# Side-chain replacements in a nanobody against a NifU family protein

The starting design is a nanobody modelled against a NifU family protein from Actinomycetota, which it meets with all three CDR loops and part of its framework. Every structure and outcome here is computed, and none has been measured.

Target: MLDEATIVLALDEVRSLVQADGGDMELVGLDADSVRLRLVLEGASCEECVMPRDFLEQIALDVLKRNVPGVAAVSIDDPREHPGYVPSEH

Starting nanobody: QLQLVESGGGLVQPGGSLRLSCEASGFTVSSTSMYWYRQAPGKQRELVAFINRKGYTANADSVKGRFTISRDNAKNTVYLQMNSLRPEDTAIYYCAKPADIDGRLYEYWGKGTPVTVSS

Backbone model:
């Protein structure tokens, strides 16, 4: 069972990767060995500059595995992949 | 007119090194994120390295510790230093950038530069 407090601490490193472009990352939920995240792009200076979802998932999984035993998967809800996505004016 | 031109590929022995270059025109490489992708025969393209506008970099696990992306703003060029090369690194390597065209996300790609790692 994943420990939420430990996950939240480990996520600070992941958040910093997107905060450089004005985005953020939110914890949506935890399953037995999976972490569900949401990419926040409201306020980002260049939404398209944030790494593609699958690569961001790979990096986030790396970070979480190093810091939290038992993490096996990360999924990121990326608004850029939603139907009707339009980049916001910053 | 956006253009990305990759160079520096070739044949190299396992354990060897290559430095790929991606010269950009029509935009400034520091104004956007830049990527290196690779595609081996019969496989899907794989993102191997990323650099953002502020110079932060990330690498795929498969190349971590061996490949380094970098940027020279004066030459408007992005590099991929590839060390400790393995036969599984054999692929066509592409430089790419994101773009927003009419509210849609695209990627602009170069023509690629082939890399073969073989004895």
């Amino acid at each position: 069972m994943l420990d939420e407090a430990t996950i939240v601490l480990a996520l600070d490193e992941v958040r910093s990767l997107v905060q450089a472009d004005g985005g953020d990352m939110e914890l949506v939920g935890l399953d037995a060995d999976s972490v569900r995240l949401r990419l926040v792009l409201e306020g980002a200076s260049c939404e398209e500059c944030v790494m593609p979802r699958d690569f961001l998932e790979q990096i986030a999984l790396d970070v979480l595995k190093r810091n939290v035993p038992g993490v096996a998967a990360v999924s990121i809800d990326d608004p850029r992949e939603h139907p009707g996505y339009v980049p916001s004016e910053h | 007119q956006l253009q990305l031109v990759e160079s520096g590929g070739g044949l190299v022995q396992p354990g060897g090194s290559l430095r790929l270059s991606c010269e950009a025109s029509g935009f400034t490489v520091s104004s956007t994120s830049m990527y290196w992708y690779r595609q081996a025969p019969g496989k899907q393209r794989e993102l191997v390295a990323f650099i953002n506008r502020k110079g932060y970099t990330a690498n795929a696990d498969s190349v971590k510790g061996r490949f380094t992306i970098s940027r020279d703003n004066a030459k408007n060029t992005v590099y991929l230093q590839m060390n400790s090369l393995r036969p599984e690194d054999t692929a066509i390597y592409y430089c790419a950038k994101p773009a927003d065209i009419d509210g849609r996300l695209y990627e602009y790609w170069g023509k690629g530069t082939p890399v073969t790692v073989s004895s």

Numbering runs sequentially along each chain, not by an antibody scheme, and residues belong to the binder unless marked as the target's. CDR1 sits against target Cys49 and Pro52. CDR2 stretches from target Ala20 and Asp21 to a hydrophobic patch around target Met51 and Phe55, while CDR3 covers target Glu48 and Pro87.

## Mutant 1: Y56I/D100R

Tyr56 rests on target Ala20, and Asp100 touches target Pro87 near the like-charged target Glu48. Against the starting sequence, Y56I/D100R likely wins on predicted binding and becomes the parent sequence.

Arg100 forms a salt bridge with target Glu48 and a hydrogen bond to the backbone of target Ser88, while Ile56 only grazes target Ala20. Turning repulsion into attraction is a plausible explanation, although the replacements are not tested separately.

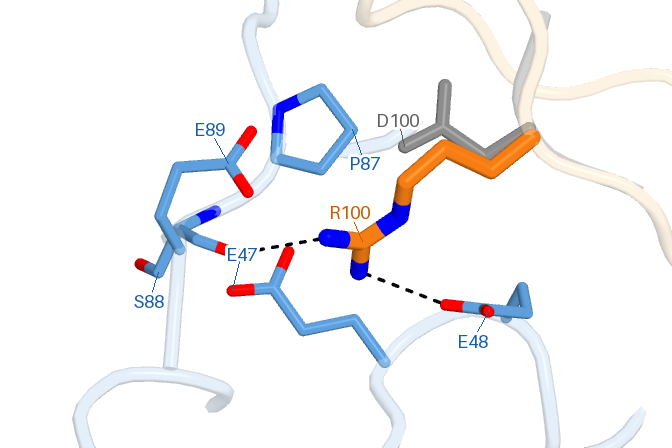
D100R beside target Glu48, Pro87 and Ser88, with the old side chain gray, the new one orange and target residues blue. Here and below, any dashes link polar atoms that lie close in one sampled model; some don't hold up in repeat predictions, and the text doesn't count them.

## Mutant 2: S33Y/Y35I

Ser33 hydrogen-bonds to the backbone of target Cys49, and Tyr35 now lightly touches target Glu48, Val50 and Pro52. Compared with the parent sequence, S33Y/Y35I produces much looser predicted binding.

Both new side chains find hydrophobic contacts, but that hydrogen bond disappears, as does the salt bridge from Lys64 to target Asp62. A bulky ring at position 33 may disturb the wider fit.

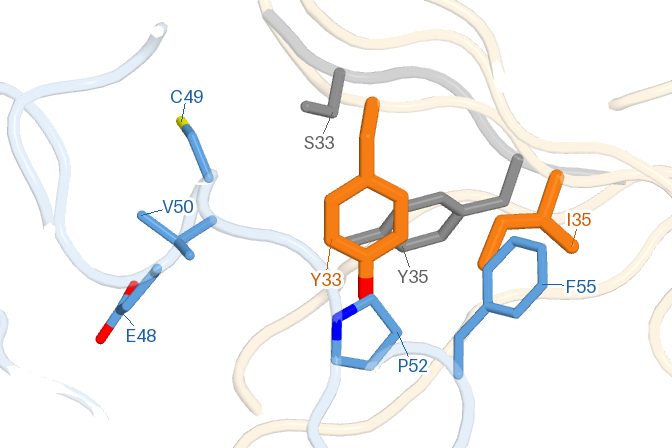
S33Y/Y35I near target Cys49, Val50, Pro52 and Phe55.

## Mutant 3: P98E/R100Q

Pro98 lies against target Glu48, the salt-bridge partner of Arg100. If the binder undergoes P98E/R100Q, its complex is expected to form far less readily.

The mutant cannot be placed reliably, so its contacts are unknown. Adding an acid near target Glu48 while removing a positive charge is probably unfavorable.

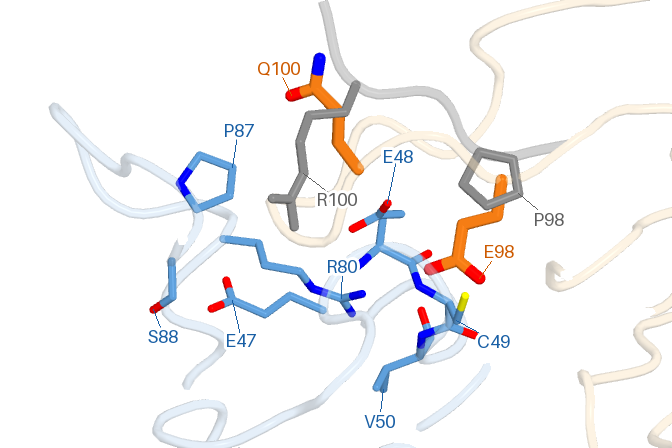
P98E/R100Q laid onto the parent's pose, near target Glu48, Pro87 and Ser88.

## Mutant 4: R53I/A58Q

Arg53 forms a salt bridge with target Asp21 and a hydrogen bond with target Ser45, and Ala58 touches target Ile59. The model estimates that R53I/A58Q greatly diminishes binding.

Ile53 contacts only target Cys49, Gln58 meets target Met51 and Ile59, and the nanobody shifts. Lost polar contacts, extra bulk at position 58, or both could be responsible.

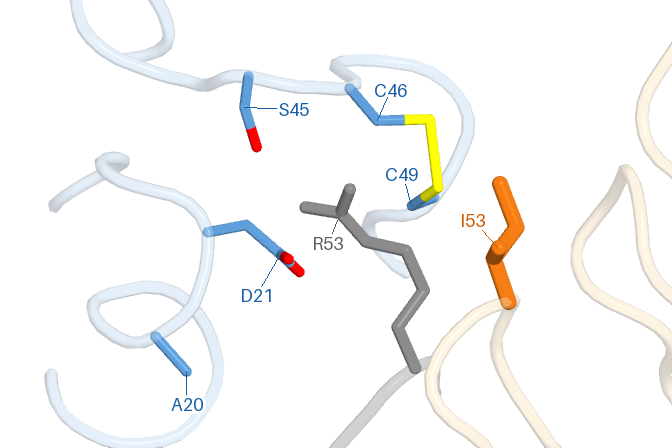
R53I near target Asp21, Ser45 and Cys49.

## Mutant 5: S33A/K54A

Ser33 bonds to the backbone of target Cys49, and Lys54 leans on target Ala20. In this model, S33A/K54A appears to leave the binder better at binding, and both replacements are carried forward.

Ala33 still touches target Cys49, and Ala54 only brushes target Ala20. Phe50 gains contacts with target Val50, Pro52 and Phe55. The serine hydrogen bond seems dispensable, perhaps because smaller side chains let the hydrophobic surfaces settle together.

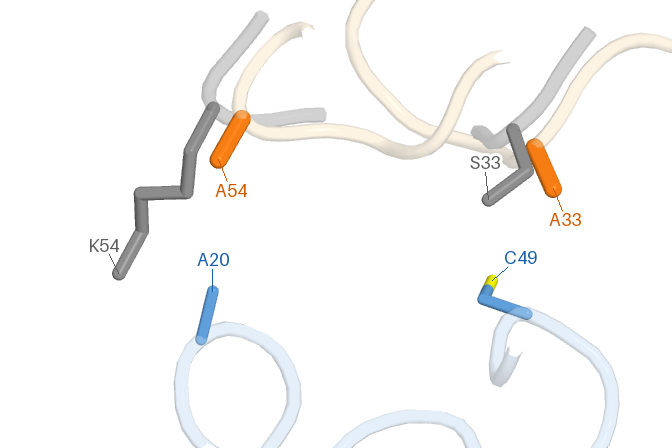
S33A/K54A with target Cys49 and Ala20.

## Mutant 6: S31R/A33V

Ser31 grazes target Cys49, and Ala33 sits directly against it. Against the parent sequence, S31R/A33V likely loses heavily on predicted binding.

Arg31 finds no lasting partner, and Val33 keeps the alanine's contact. Branching at position 33 might crowd the site, but the contacts do not explain so large a loss.

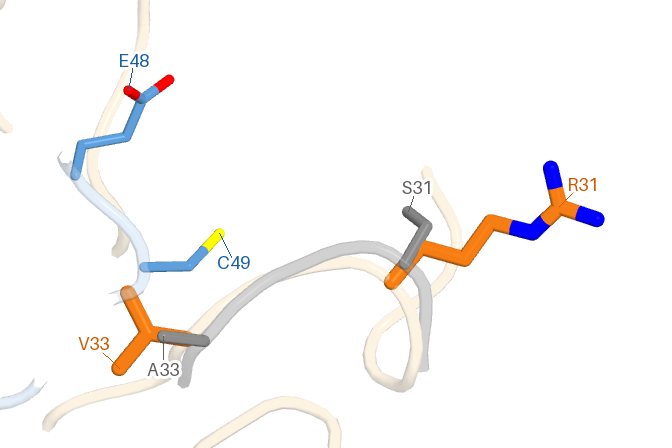
S31R/A33V near target Glu48 and Cys49.

## Mutant 7: R53F/A58S

Arg53 engages target Asp21, Ser45 and Cys49, while Ala58 now rests on target Met51 and Phe55. R53F/A58S produces much looser predicted binding than the parent sequence.

No dependable pose emerges. Phenylalanine cannot make arginine's side-chain hydrogen bonds, and serine may suit the hydrophobic patch poorly.

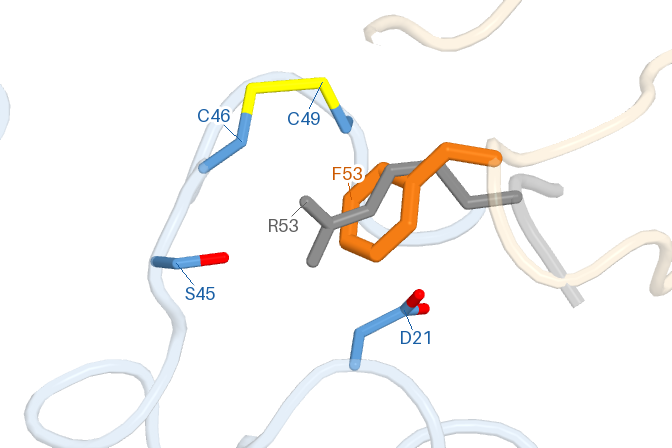
R53F with target Asp21, Ser45 and Cys49.

## Mutant 8: R100E/L105Y

Arg100 pairs with target Glu48, and Leu105 contacts target Glu48 and Tyr85. With R100E/L105Y, the complex is expected to form less readily.

Glu100 gives up the salt bridge and hydrogen-bonds to target His90, while Tyr105 lies against target Glu48 and Pro87. Charge reversal is the likelier cost, though tyrosine may contribute.

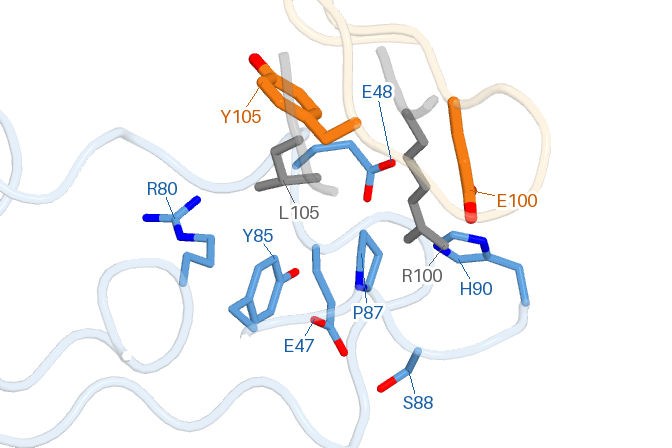
R100E/L105Y near target Glu48, Tyr85, Pro87 and His90.

## Mutant 9: A54D/R104E

Ala54 just reaches target Ala20, and Arg104 has no consistent target contact. The model estimates that A54D/R104E diminishes binding.

Asp54 sits against target Ala20, and Arg100 loses its bond to target Ser88. Both replacements make the binder more negative, which may be unwelcome at this acidic site.

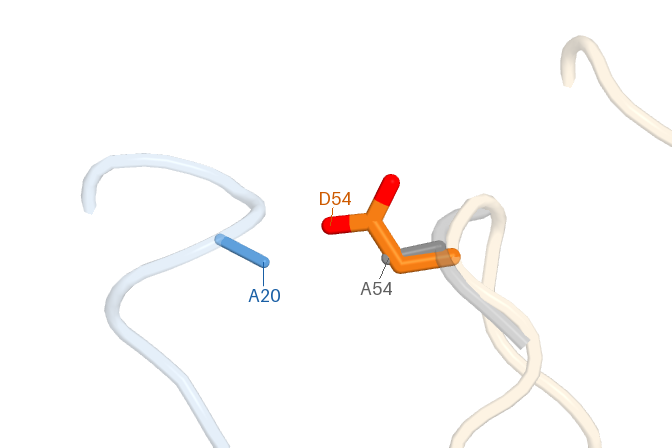
A54D beside target Ala20.

## Mutant 10: Y35V/I56L/L105N

Tyr35 skims target Glu48 and Pro52, Ile56 now contacts target Leu17, and Leu105 covers target Glu48 and Tyr85. In this model, Y35V/I56L/L105N appears to leave the binder far worse at binding.

Leu56 preserves its contact, but Val35 and Asn105 hardly engage the target, and Arg100 loses its salt bridge. Tyr35 and Leu105 may help hold target Glu48 in place for that pairing.

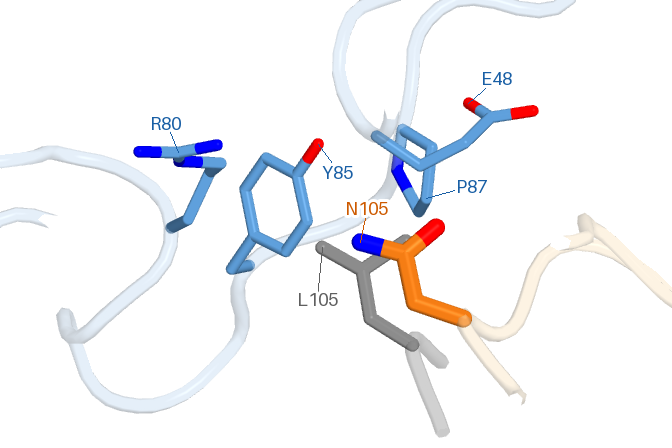
L105N near target Glu48, Tyr85 and Pro87.

## Mutant 11: A33L/R53Y/A58V

Ala33 touches target Cys49, Arg53 bonds to target Asp21 and Ser45, and Ala58 meets target Met51 and Phe55. Against the parent sequence, A33L/R53Y/A58V likely loses by a wide margin on predicted binding.

Leu33 and Tyr53 both contact target Cys49, and Val58 moves to target Ile59. The nanobody shifts, taking Leu47 and Phe50 off target Pro52. This suggests too much bulk where the alanines were.

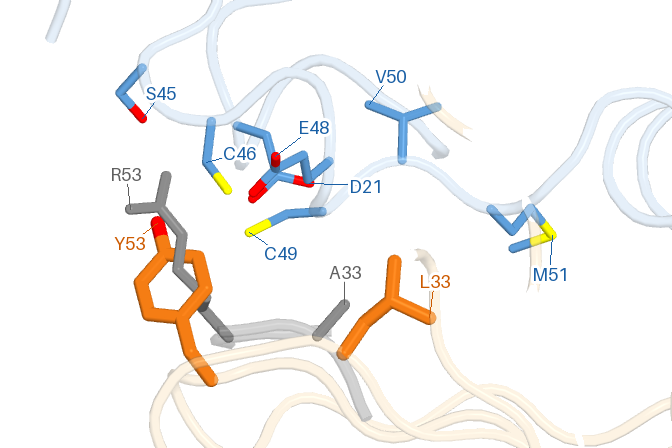
A33L/R53Y near target Asp21, Ser45, Cys49 and Val50.

## Mutant 12: T32Q/N52S/N59V

All three old residues make only glancing contacts: Thr32 with target Cys49, Asn52 around target Asp21, and Asn59 with target Phe55 and Gln58. T32Q/N52S/N59V produces tighter predicted binding and becomes the parent sequence.

Ser52 and the backbones of Arg53 and Ala54 now hydrogen-bond to target Asp21, while the Arg53 salt bridge is lost. The short serine may let the loop close around that carboxylate. Gln32 and Val59 remain peripheral, but their contribution cannot be excluded.

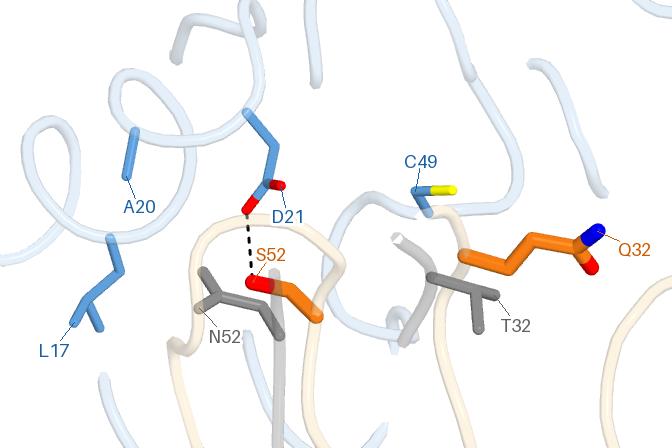
T32Q/N52S near target Leu17, Ala20, Asp21 and Cys49.

## Mutant 13: S52E/V59I

Ser52 hydrogen-bonds to target Asp21, and Val59 brushes target Phe55. If the binder undergoes S52E/V59I, the complex is predicted to form far less readily.

Ile59 makes little contact, while Glu52 puts a negative charge beside target Asp21. Arg53 regains its salt bridge there but loses its backbone bond. Repulsion and crowding probably disrupt the loop's fit.

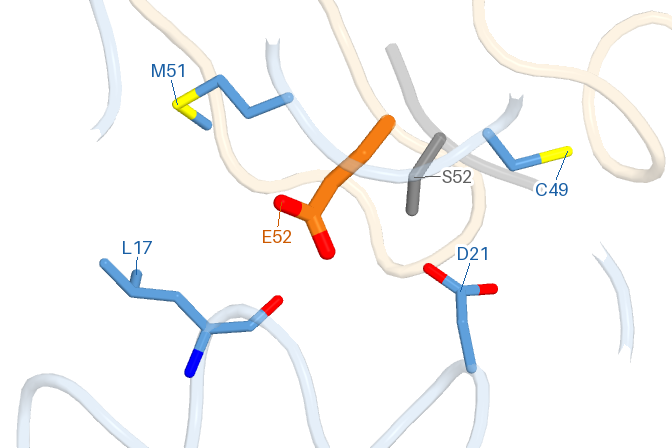
S52E near target Leu17, Asp21, Cys49 and Met51.

## Mutant 14: S52N/V59Y

The same residues change again: Ser52, bonded to target Asp21, and Val59, at the edge of target Phe55. The model estimates that S52N/V59Y sharply diminishes binding.

Neither new side chain makes firm contact. The bonds from position 52 and the Arg53 backbone to target Asp21 vanish, as does one from Tyr35 to the backbone of target Glu48. This fits a preference for serine, though Tyr59 may share the blame.

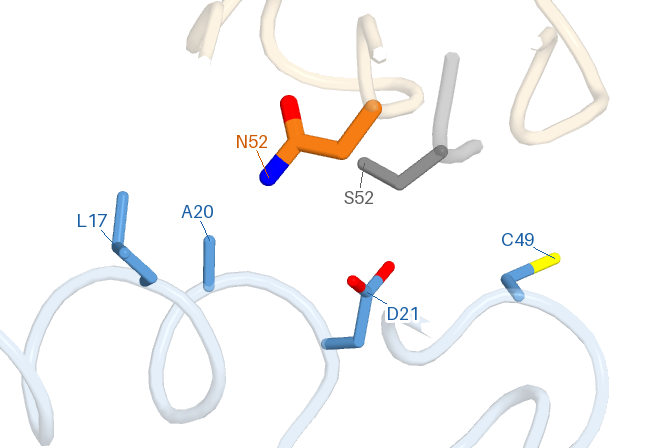
S52N near target Leu17, Ala20, Asp21 and Cys49.

## Mutant 15: R53L/T57V/R100I

Arg53 bonds to target Asp21 and Ser45, Thr57 grazes target Met51, and Arg100 engages target Glu48, Pro87 and Ser88. In this model, R53L/T57V/R100I appears to leave the binder worse at binding.

Leu53 keeps the backbone bond to target Asp21 but loses target Ser45. Val57 changes little, and Ile100 merely rests on target Glu48. The arginines' missing polar contacts probably account for the decline.

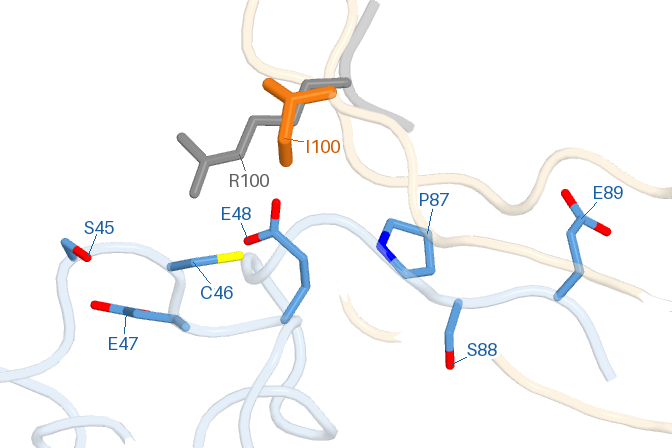
R100I near target Glu48, Pro87 and Ser88.

## Mutant 16: A58G/R100S/L105F

Ala58 contacts target Met51 and Phe55, while Arg100 and Leu105 both meet target Glu48 and Pro87. Against the parent sequence, A58G/R100S/L105F likely loses badly on predicted binding.

Phe105 keeps leucine's partners, but Gly58 scarcely reaches the target and Ser100 has no stable contact. Losing hydrophobic packing and a salt bridge together may explain the large drop.

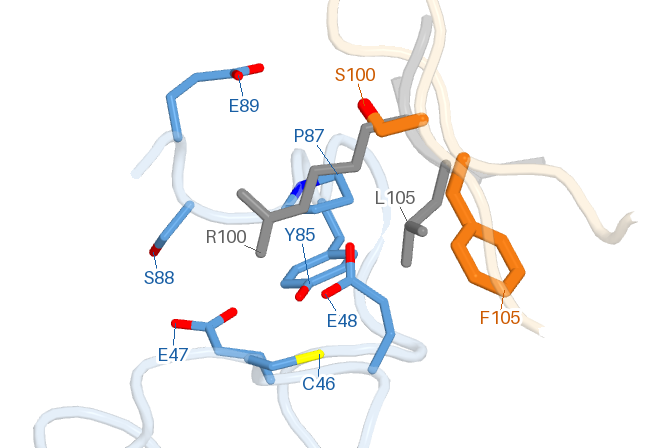
R100S/L105F near target Glu48, Tyr85, Pro87 and Ser88.

## What the predictions favor

Mutant 12 is the best of the series, ranking far above the start with a confidently predicted interface. It carries T32Q/S33A/N52S/K54A/Y56I/N59V/D100R.

Final sequence: QLQLVESGGGLVQPGGSLRLSCEASGFTVSSQAMYWYRQAPGKQRELVAFISRAGITAVADSVKGRFTISRDNAKNTVYLQMNSLRPEDTAIYYCAKPARIDGRLYEYWGKGTPVTVSS

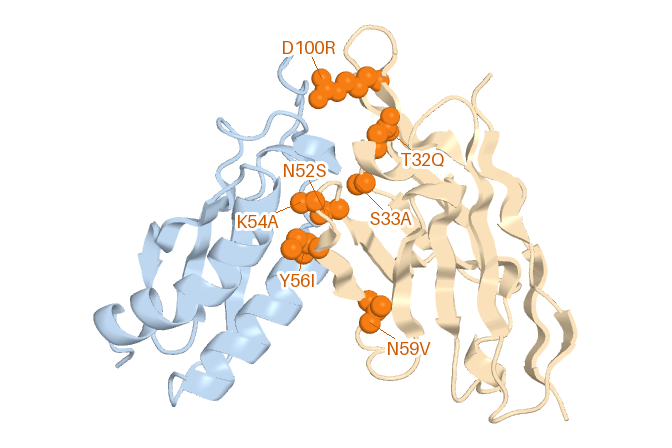
The final complex, with the target pale blue, the binder pale orange and side chains that differ from the start as orange spheres.

The predictions favor a binder that satisfies two target acids. Target Asp21 takes hydrogen bonds from a small Ser52 and the neighboring backbone, while the Arg53 side chain reaches target Ser45. Target Glu48 pairs with a positive Arg100, surrounded by Tyr35, Pro98 and a hydrophobic Leu105.

The target's nonpolar surface favors close packing: Leu47 and Phe50 on target Pro52 and Phe55, Ile56 on target Leu17 and Ala20, and small alanines at positions 33, 54 and 58. Framework Lys64 adds a salt bridge to target Asp62.

Because every mutant combines replacements, the preferences at single positions remain inferences. Taken together, the predictions argue against bulk at position 33, moving away from alanine at 58, longer side chains at 52, shrinking Tyr35, replacing Arg53 or Arg100, and adding negative charge near the target's acids.